Mutating an antibody against an Hpt domain-containing protein

The target is an Hpt domain-containing protein, or one domain of it, from a Gammaproteobacteria bacterium. Its site is mostly helical and mixes charged and hydrophobic side chains.

Target sequence: MITDTSVVRISADLADLVPRYLNNRQSDLDAARQLLRDGDFYLLAGMAHRIRGSASSYGFVGLDVIAKAIERAAQQRDSADIEHHLQALERFLQNVEVAYV

Starting antibody Fv: VH: EVKLQESGPSLVKPSQTLSLTCSVTGDSIKSMYWSWIRQFPGNRLEYMGFVSASGRTEYNPSLKSRISITRDTSKNQYYLDLNSVTTEDTAVYYCANTSGIYWGQGTTVTVSS VL: DIELTQSPATLSVTPGNSVSISCRASQSIIDIFGRQRLFWYQQKSHESPRLLIKYATTLESGIPSRFSGSGSGTDFTLSINSVETEDLAVYFCQQNLSFPATFGGGTKLEIK

This is the structural model for those sequences.
Amino acid sequence: MITDTSVVRISADLADLVPRYLNNRQSDLDAARQLLRDGDFYLLAGMAHRIRGSASSYGFVGLDVIAKAIERAAQQRDSADIEHHLQALERFLQNVEVAYV
Amino acid sequence: EVKLQESGPSLVKPSQTLSLTCSVTGDSIKSMYWSWIRQFPGNRLEYMGFVSASGRTEYNPSLKSRISITRDTSKNQYYLDLNSVTTEDTAVYYCANTSGIYWGQGTTVTVSS
Amino acid sequence: DIELTQSPATLSVTPGNSVSISCRASQSIIDIFGRQRLFWYQQKSHESPRLLIKYATTLESGIPSRFSGSGSGTDFTLSINSVETEDLAVYFCQQNLSFPATFGGGTKLEIK
Repeated sequence: MITDTSVVRISADLADLVPRYLNNRQSDLDAARQLLRDGDFYLLAGMAHRIRGSASSYGFVGLDVIAKAIERAAQQRDSADIEHHLQALERFLQNVEVAYV
Repeated sequence: EVKLQESGPSLVKPSQTLSLTCSVTGDSIKSMYWSWIRQFPGNRLEYMGFVSASGRTEYNPSLKSRISITRDTSKNQYYLDLNSVTTEDTAVYYCANTSGIYWGQGTTVTVSS
Repeated sequence: DIELTQSPATLSVTPGNSVSISCRASQSIIDIFGRQRLFWYQQKSHESPRLLIKYATTLESGIPSRFSGSGSGTDFTLSINSVETEDLAVYFCQQNLSFPATFGGGTKLEIK
């Protein structure tokens, strides 16, 4: 049985950093929800852009995809779409499992 | 040019449900987060809760089981229901967006026998 | 809830003079972007609140430059330079770092 969407393969060299990295993304989710309530689409797009960069570096492909969607929605000032993608971020963070390779 | 207007009864009897409408013009209700805020005699302001751009709600714990905020995107309106009111719910009720830039004019609601 | 304590409750001032209104938060209200999530509102008689200052120091569009905000952490100040008669109002601080957002008790500015 393979659960590719729920198990992320990350370099073992990063194992010591991953727990803190993911915890910081929970803080980002909370902050992004506040930025959306503020209507601060500029900072929201910037935050999403930075998450893309780090997600790509760690190999969190699913997170990178979600952050791209948030960034695009923020650039379009589409509040409901941003909220949908923030819900996807929340589910990702709740369910992510890491396998070190 | 976003404009908000509150409407509903000005007098409600104790134990009944206070129901208010906020009509929004100038933008889609789905574009922002929308809140209800009330102001008691003596000027104290209380944040009651909000409905998100996708329809999720969060409520002030002080009001928890008594409050409901809903919306109708086809009418571009959102609503406040406050159950089991007492005279302590007498206040001016405002609708506003969550950033505080847009406010309605306020509607005075008196709870009295 | 984060409590906001405003002082004084009432100010009386002659037009042309300057005033300061204090708001103290029960805990720090800085967000992860380094912004102080403190906002100032003006409410004239029979009107809804009007946003004056966002993020402690940023003047909202359309607000006269005689209004300014300062402070950080837990101590914040709204200043009005050269008060005008139209500034007769109640002034509120508000935080929105922690839900629910909360307001200070208000400061009534009277013009003599």

All structures and binding outcomes here are computer predictions, not measurements. Numbering runs sequentially along each chain. Antibody residues are marked heavy-chain or light-chain, and unmarked residues are the target's. Each mutant is compared with the parent sequence, the best design so far.

1. What does R to E at heavy-chain position 56 do to binding? Prediction: It weakens binding, so the parent sequence stays. The arginine lies near the target's R33, another positive charge, so reversal might look helpful. The glutamate cannot be placed reliably, however, leaving the loss unexplained.

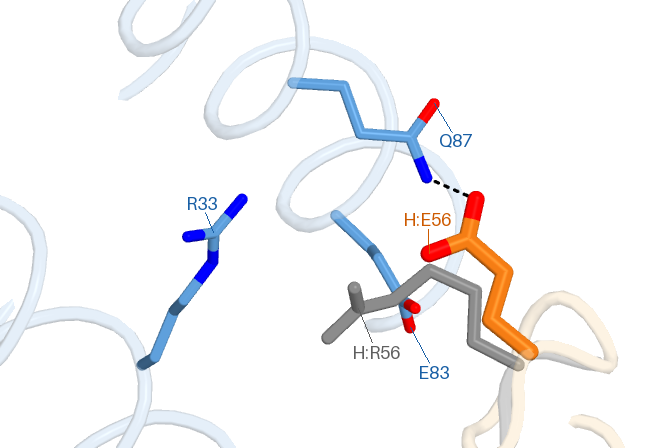
Heavy-chain R to E at position 56, with the old side chain gray, the new one orange and target R33, E83 and Q87 blue. Only one of the repeated predictions is pictured each time, with dashes for its possible hydrogen bonds; only those that persist from model to model count as bonds in the text.

2. Do heavy-chain F to R at position 50 and S to E at position 54 affect binding? Prediction: They seem to: binding weakens greatly, and both are dropped. The phenylalanine rests against R37, and the serine hydrogen-bonds to E83. The mutant's pose is uncertain, but each mutation could bring like charges together.

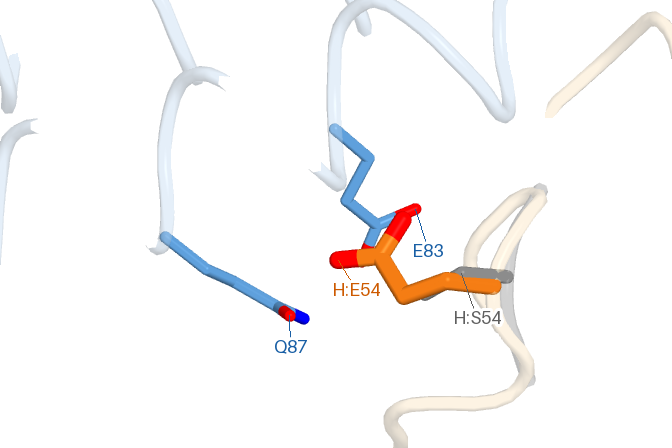
Heavy-chain S to E at position 54, overlaid on the parent's pose, with target E83 and Q87.

3. Should Y to L at heavy-chain position 33 go into affinity maturation? Prediction: Yes; it seems to boost binding, and this mutant becomes the parent sequence. Leucine gives up tyrosine's hydrogen bond to E83 but still sits against L36 and R37. Heavy-chain S99 gains a backbone-to-backbone hydrogen bond with R37, perhaps because the smaller side chain lets the loops settle closer.

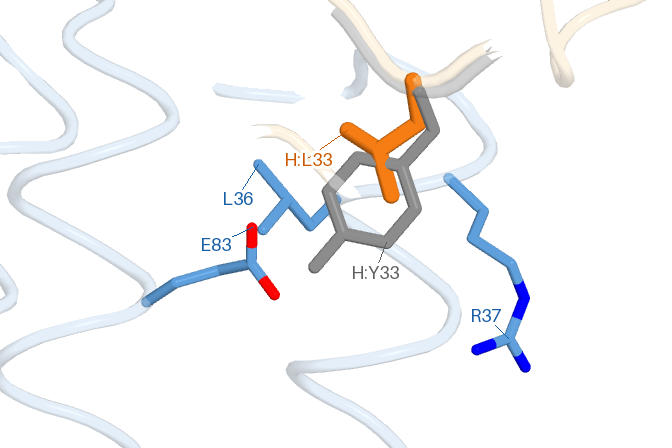
Heavy-chain Y to L at position 33, with target L36, R37 and E83.

4. What do heavy-chain S to G at position 54 and S to R at position 99 do to binding? Prediction: They weaken it and are discarded. Glycine loses serine's hydrogen bonds to E83, while the new arginine trades the backbone bond with R37 for one to D38's backbone. Heavy-chain R56 gains a salt bridge to E83, apparently too little to compensate.

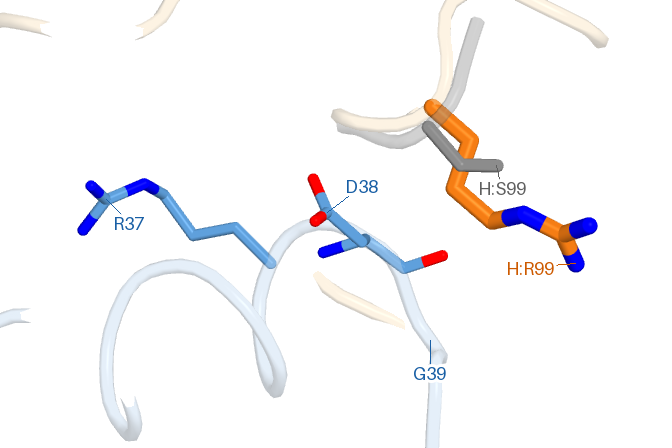
Heavy-chain S to R at position 99, with target R37, D38 and G39.

5. Do S to D at heavy-chain position 54 and R to K at light-chain position 37 affect binding? Prediction: Apparently so: binding weakens, and neither is kept. Aspartate hydrogen-bonds to Q87 but replaces the bonds to E83 with a probably repulsive charge. Lysine preserves the salt bridge to D38 but loses contact with Q34. Light-chain N96 also replaces light-chain Y55 in hydrogen-bonding to D38. Either mutation could be responsible.

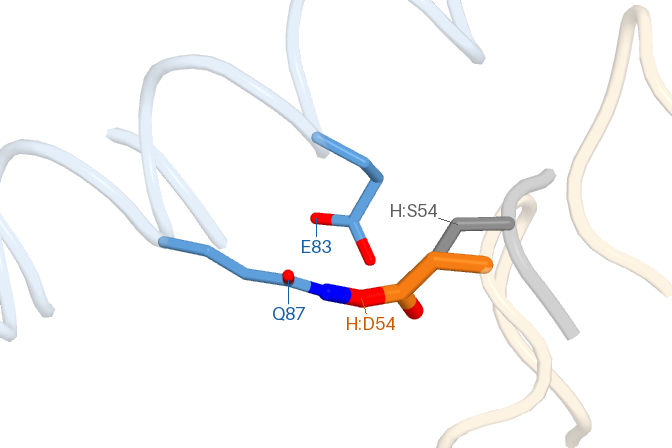
Heavy-chain S to D at position 54, with target E83 and Q87.

6. Should heavy-chain M to A at position 32 and R to S at position 56 go forward? Prediction: Optional; binding seems unaffected, and the parent sequence stays. Methionine and alanine both only graze S79. Serine removes the positive charge near R33, but heavy-chain L33 loses contact with R37, so small effects may cancel.

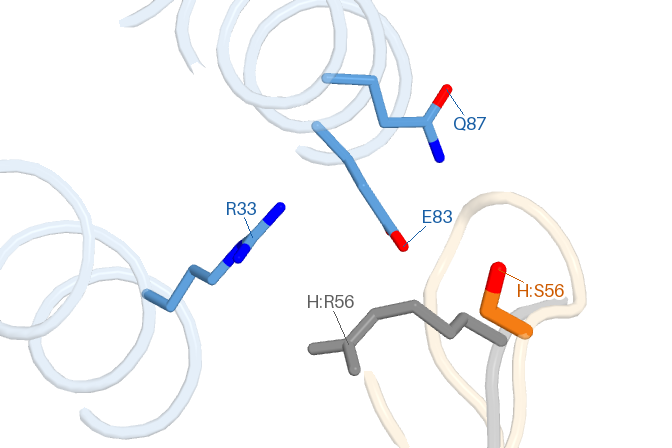
Heavy-chain R to S at position 56, with target R33, E83 and Q87.

7. What do heavy-chain S to T at position 52 and S to L at position 54 do to binding? Prediction: They strengthen it, and both join the parent sequence. Threonine keeps the hydrogen bond to E83 and adds packing there. Leucine gives up a side-chain bond to E83, retains the backbone one, and spreads onto A80 and H84. Broader coverage of this helix plausibly explains the pair's gain.

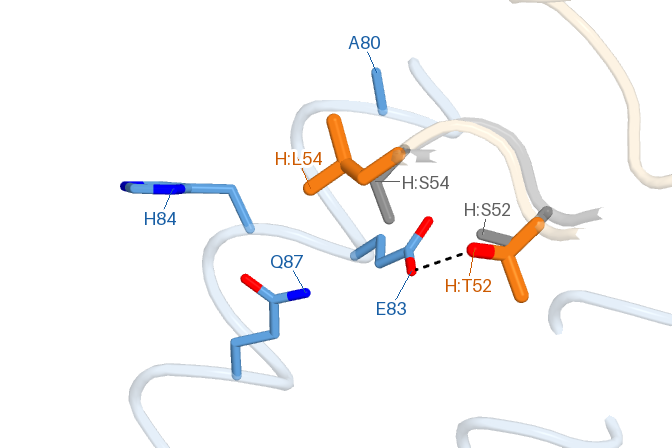
Heavy-chain S to T at position 52 and S to L at position 54, with target A80, E83, H84 and Q87.

8. Does F to I at heavy-chain position 50 affect binding? Prediction: It doesn't appear to, so phenylalanine stays. Both side chains lie against R37, suggesting that this contact needs no aromatic ring. A new salt bridge from heavy-chain E58 to R37 brings no evident net benefit.

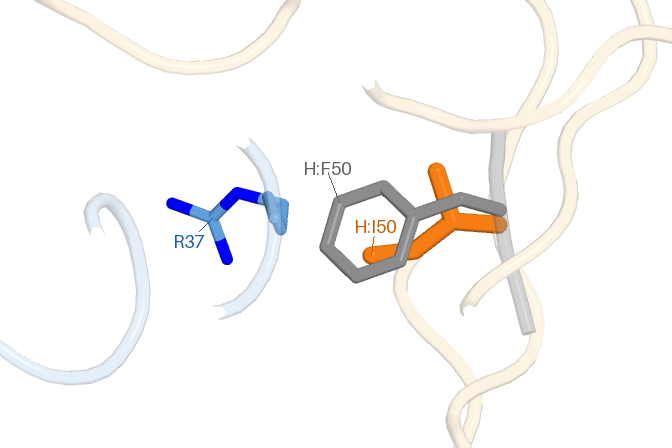
Heavy-chain F to I at position 50, with target R37.

9. Should T to V at heavy-chain position 98 and Y to W at light-chain position 55 go into affinity maturation? Prediction: No; they seem to undermine binding severely. Both remove hydroxyls, ending threonine's hydrogen bond to R37's backbone and tyrosine's to D38. Heavy-chain S99 also loses its hold on R37 and D38, and heavy-chain L33 leaves L36, suggesting that the disruption spreads.

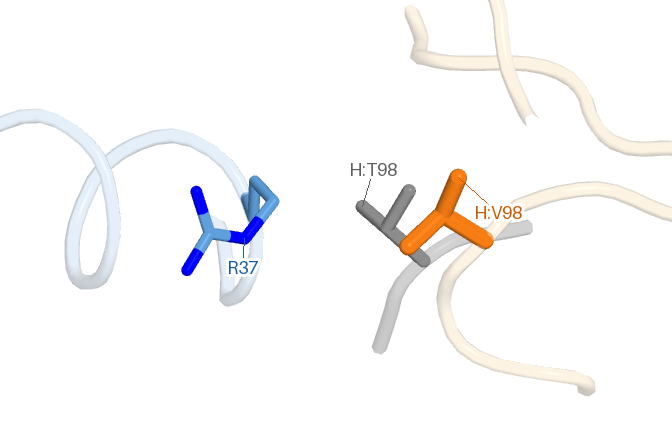
Heavy-chain T to V at position 98, with target R37.

10. What do light-chain Y to F at position 55 and L to R at position 97 do to binding? Prediction: They strengthen it, and both enter the parent sequence. Phenylalanine loses tyrosine's hydrogen bond and only brushes D38, while neither leucine nor arginine touches the target consistently. The contacts do not explain this gain.

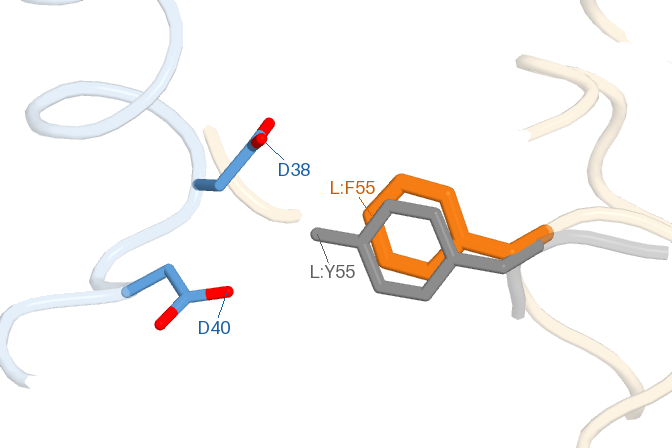
Light-chain Y to F at position 55, with target D38 and D40.

11. Does R to H at light-chain position 37 affect binding? Prediction: It seems to: binding weakens sharply, so arginine stays. Histidine still meets Q34 but, being shorter and mostly uncharged, forms no salt bridge to D38. Other contacts come and go, yet the missing bridge is the likeliest cause.

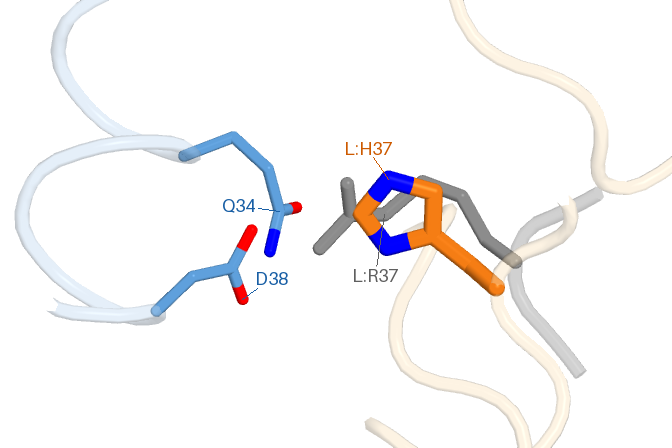
Light-chain R to H at position 37, with target Q34 and D38.

12. Should light-chain F to V at position 33 and R to E at position 35 go forward? Prediction: No; they seem to undermine binding badly. The phenylalanine covers hydrophobic A31, L35, L43 and M47, while the arginine forms salt bridges with D38 and D40. No dependable pose emerges, but valine may be too small for that patch, and glutamate may repel the acids.

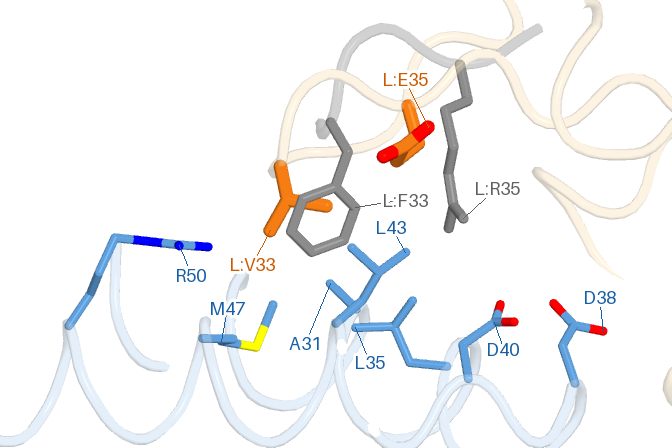
Light-chain F to V at position 33 and R to E at position 35, with target A31, L35, D38, D40, L43 and M47.

13. What does S to E at heavy-chain position 31 do to binding? Prediction: Nothing notable; binding holds steady, and serine stays. Glutamate keeps the contact with F41, adding a salt bridge to R77 and a backbone hydrogen bond to S79. The cost of pulling charges out of water may offset these additions.

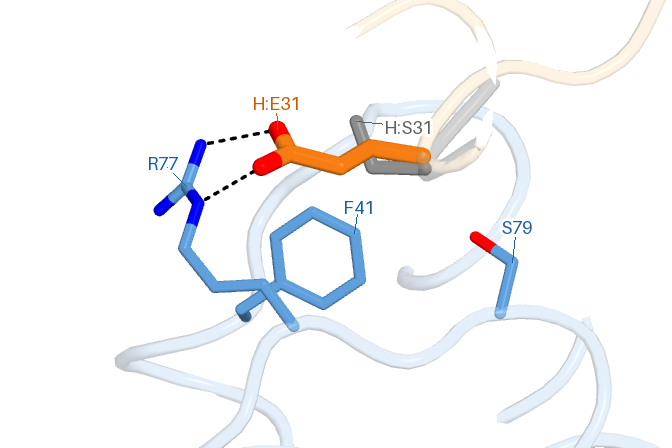
Heavy-chain S to E at position 31, with target F41, R77 and S79.

14. Does T to Y at heavy-chain position 98 affect binding? Prediction: Apparently so: binding falls steeply, and threonine stays. Tyrosine still touches R37 but loses the hydrogen bond to its backbone. Heavy-chain S31, L33 and S99 lose their respective interactions with target F41, L36 and R37. This lone mutation suggests that the small, hydrogen-bonding threonine helps seat its neighbours.

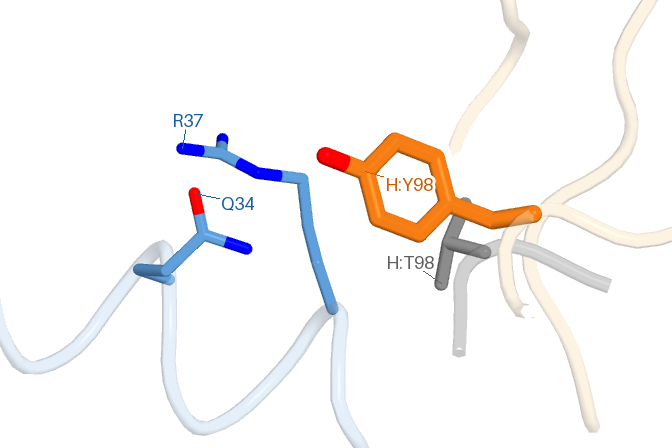
Heavy-chain T to Y at position 98, with target Q34 and R37.

15. Should T to H at heavy-chain position 98 and I to V at light-chain position 32 go into affinity maturation? Prediction: No; binding seems far weaker. Histidine, like tyrosine, touches R37 without bonding to its backbone, and the same neighbouring interactions vanish. The shorter valine scarcely reaches A31, where isoleucine fits closely. Losing threonine probably matters, though valine may contribute.

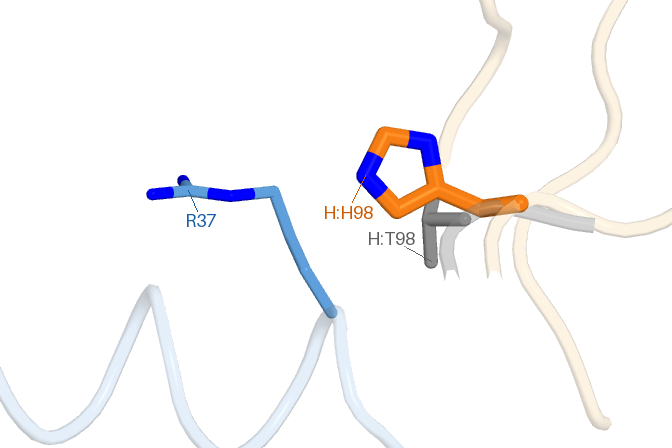
Heavy-chain T to H at position 98, with target R37.

16. What does K to T at heavy-chain position 30 do to binding? Prediction: Little; binding is about the same, and lysine stays. Threonine only skims S79 and A80, losing lysine's backbone hydrogen bond to S79, and heavy-chain S31 slips off F41. These contacts appear dispensable.

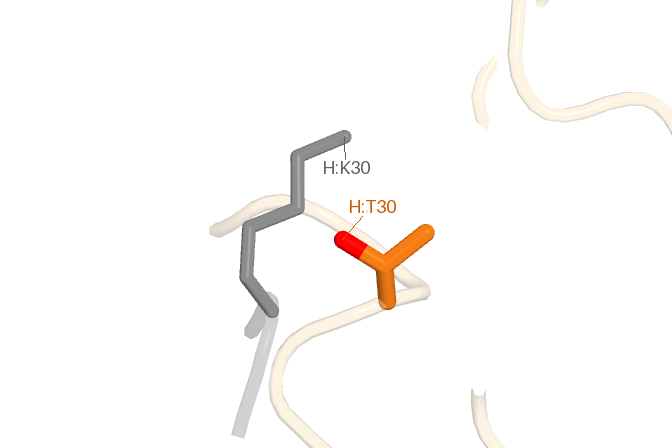
Heavy-chain K to T at position 30, with the parent overlaid on the mutant's pose.

The best design combines mutants 3, 7 and 10, carrying heavy-chain L33, T52 and L54 with light-chain F55 and R97. It is predicted to bind far better than the starting antibody, with moderate confidence in the modelled interface.

Final sequence: VH: EVKLQESGPSLVKPSQTLSLTCSVTGDSIKSMLWSWIRQFPGNRLEYMGFVTALGRTEYNPSLKSRISITRDTSKNQYYLDLNSVTTEDTAVYYCANTSGIYWGQGTTVTVSS VL: DIELTQSPATLSVTPGNSVSISCRASQSIIDIFGRQRLFWYQQKSHESPRLLIKFATTLESGIPSRFSGSGSGTDFTLSINSVETEDLAVYFCQQNRSFPATFGGGTKLEIK

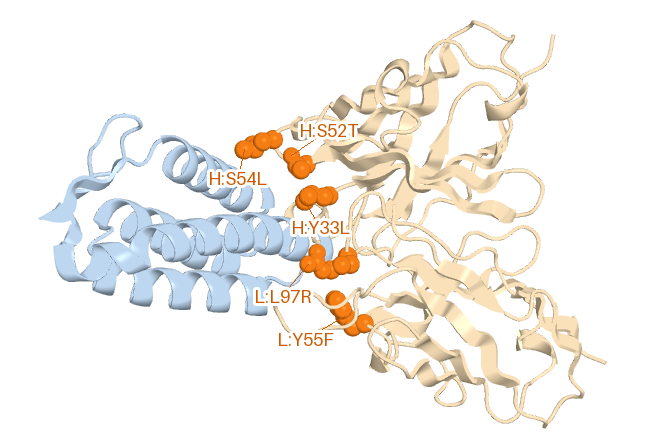
The final complex, with the target pale blue, the antibody pale orange and side chains that differ from the start as orange spheres.

What does this target want from a binder? The predictions favor a grip on R37's backbone, supplied by heavy-chain T98 and S99, with leucine at heavy-chain position 33 against L36. Around E83, they favor heavy-chain T52 and L54 together, combining hydrogen bonds with nonpolar packing. They also favor arginines at light-chain positions 35 and 37 facing the acidic D38 and D40 patch, and a large hydrophobic residue at light-chain position 33, although light-chain positions 33 and 35 are only tested together. Light-chain F55 and R97 are favored as a pair, for unclear reasons.

The predictions argue against acidic residues at heavy-chain positions 54 and 56, bulky or nonpolar replacements for heavy-chain T98, and losing the salt bridges to D38. An extra salt bridge elsewhere does not by itself improve predicted binding.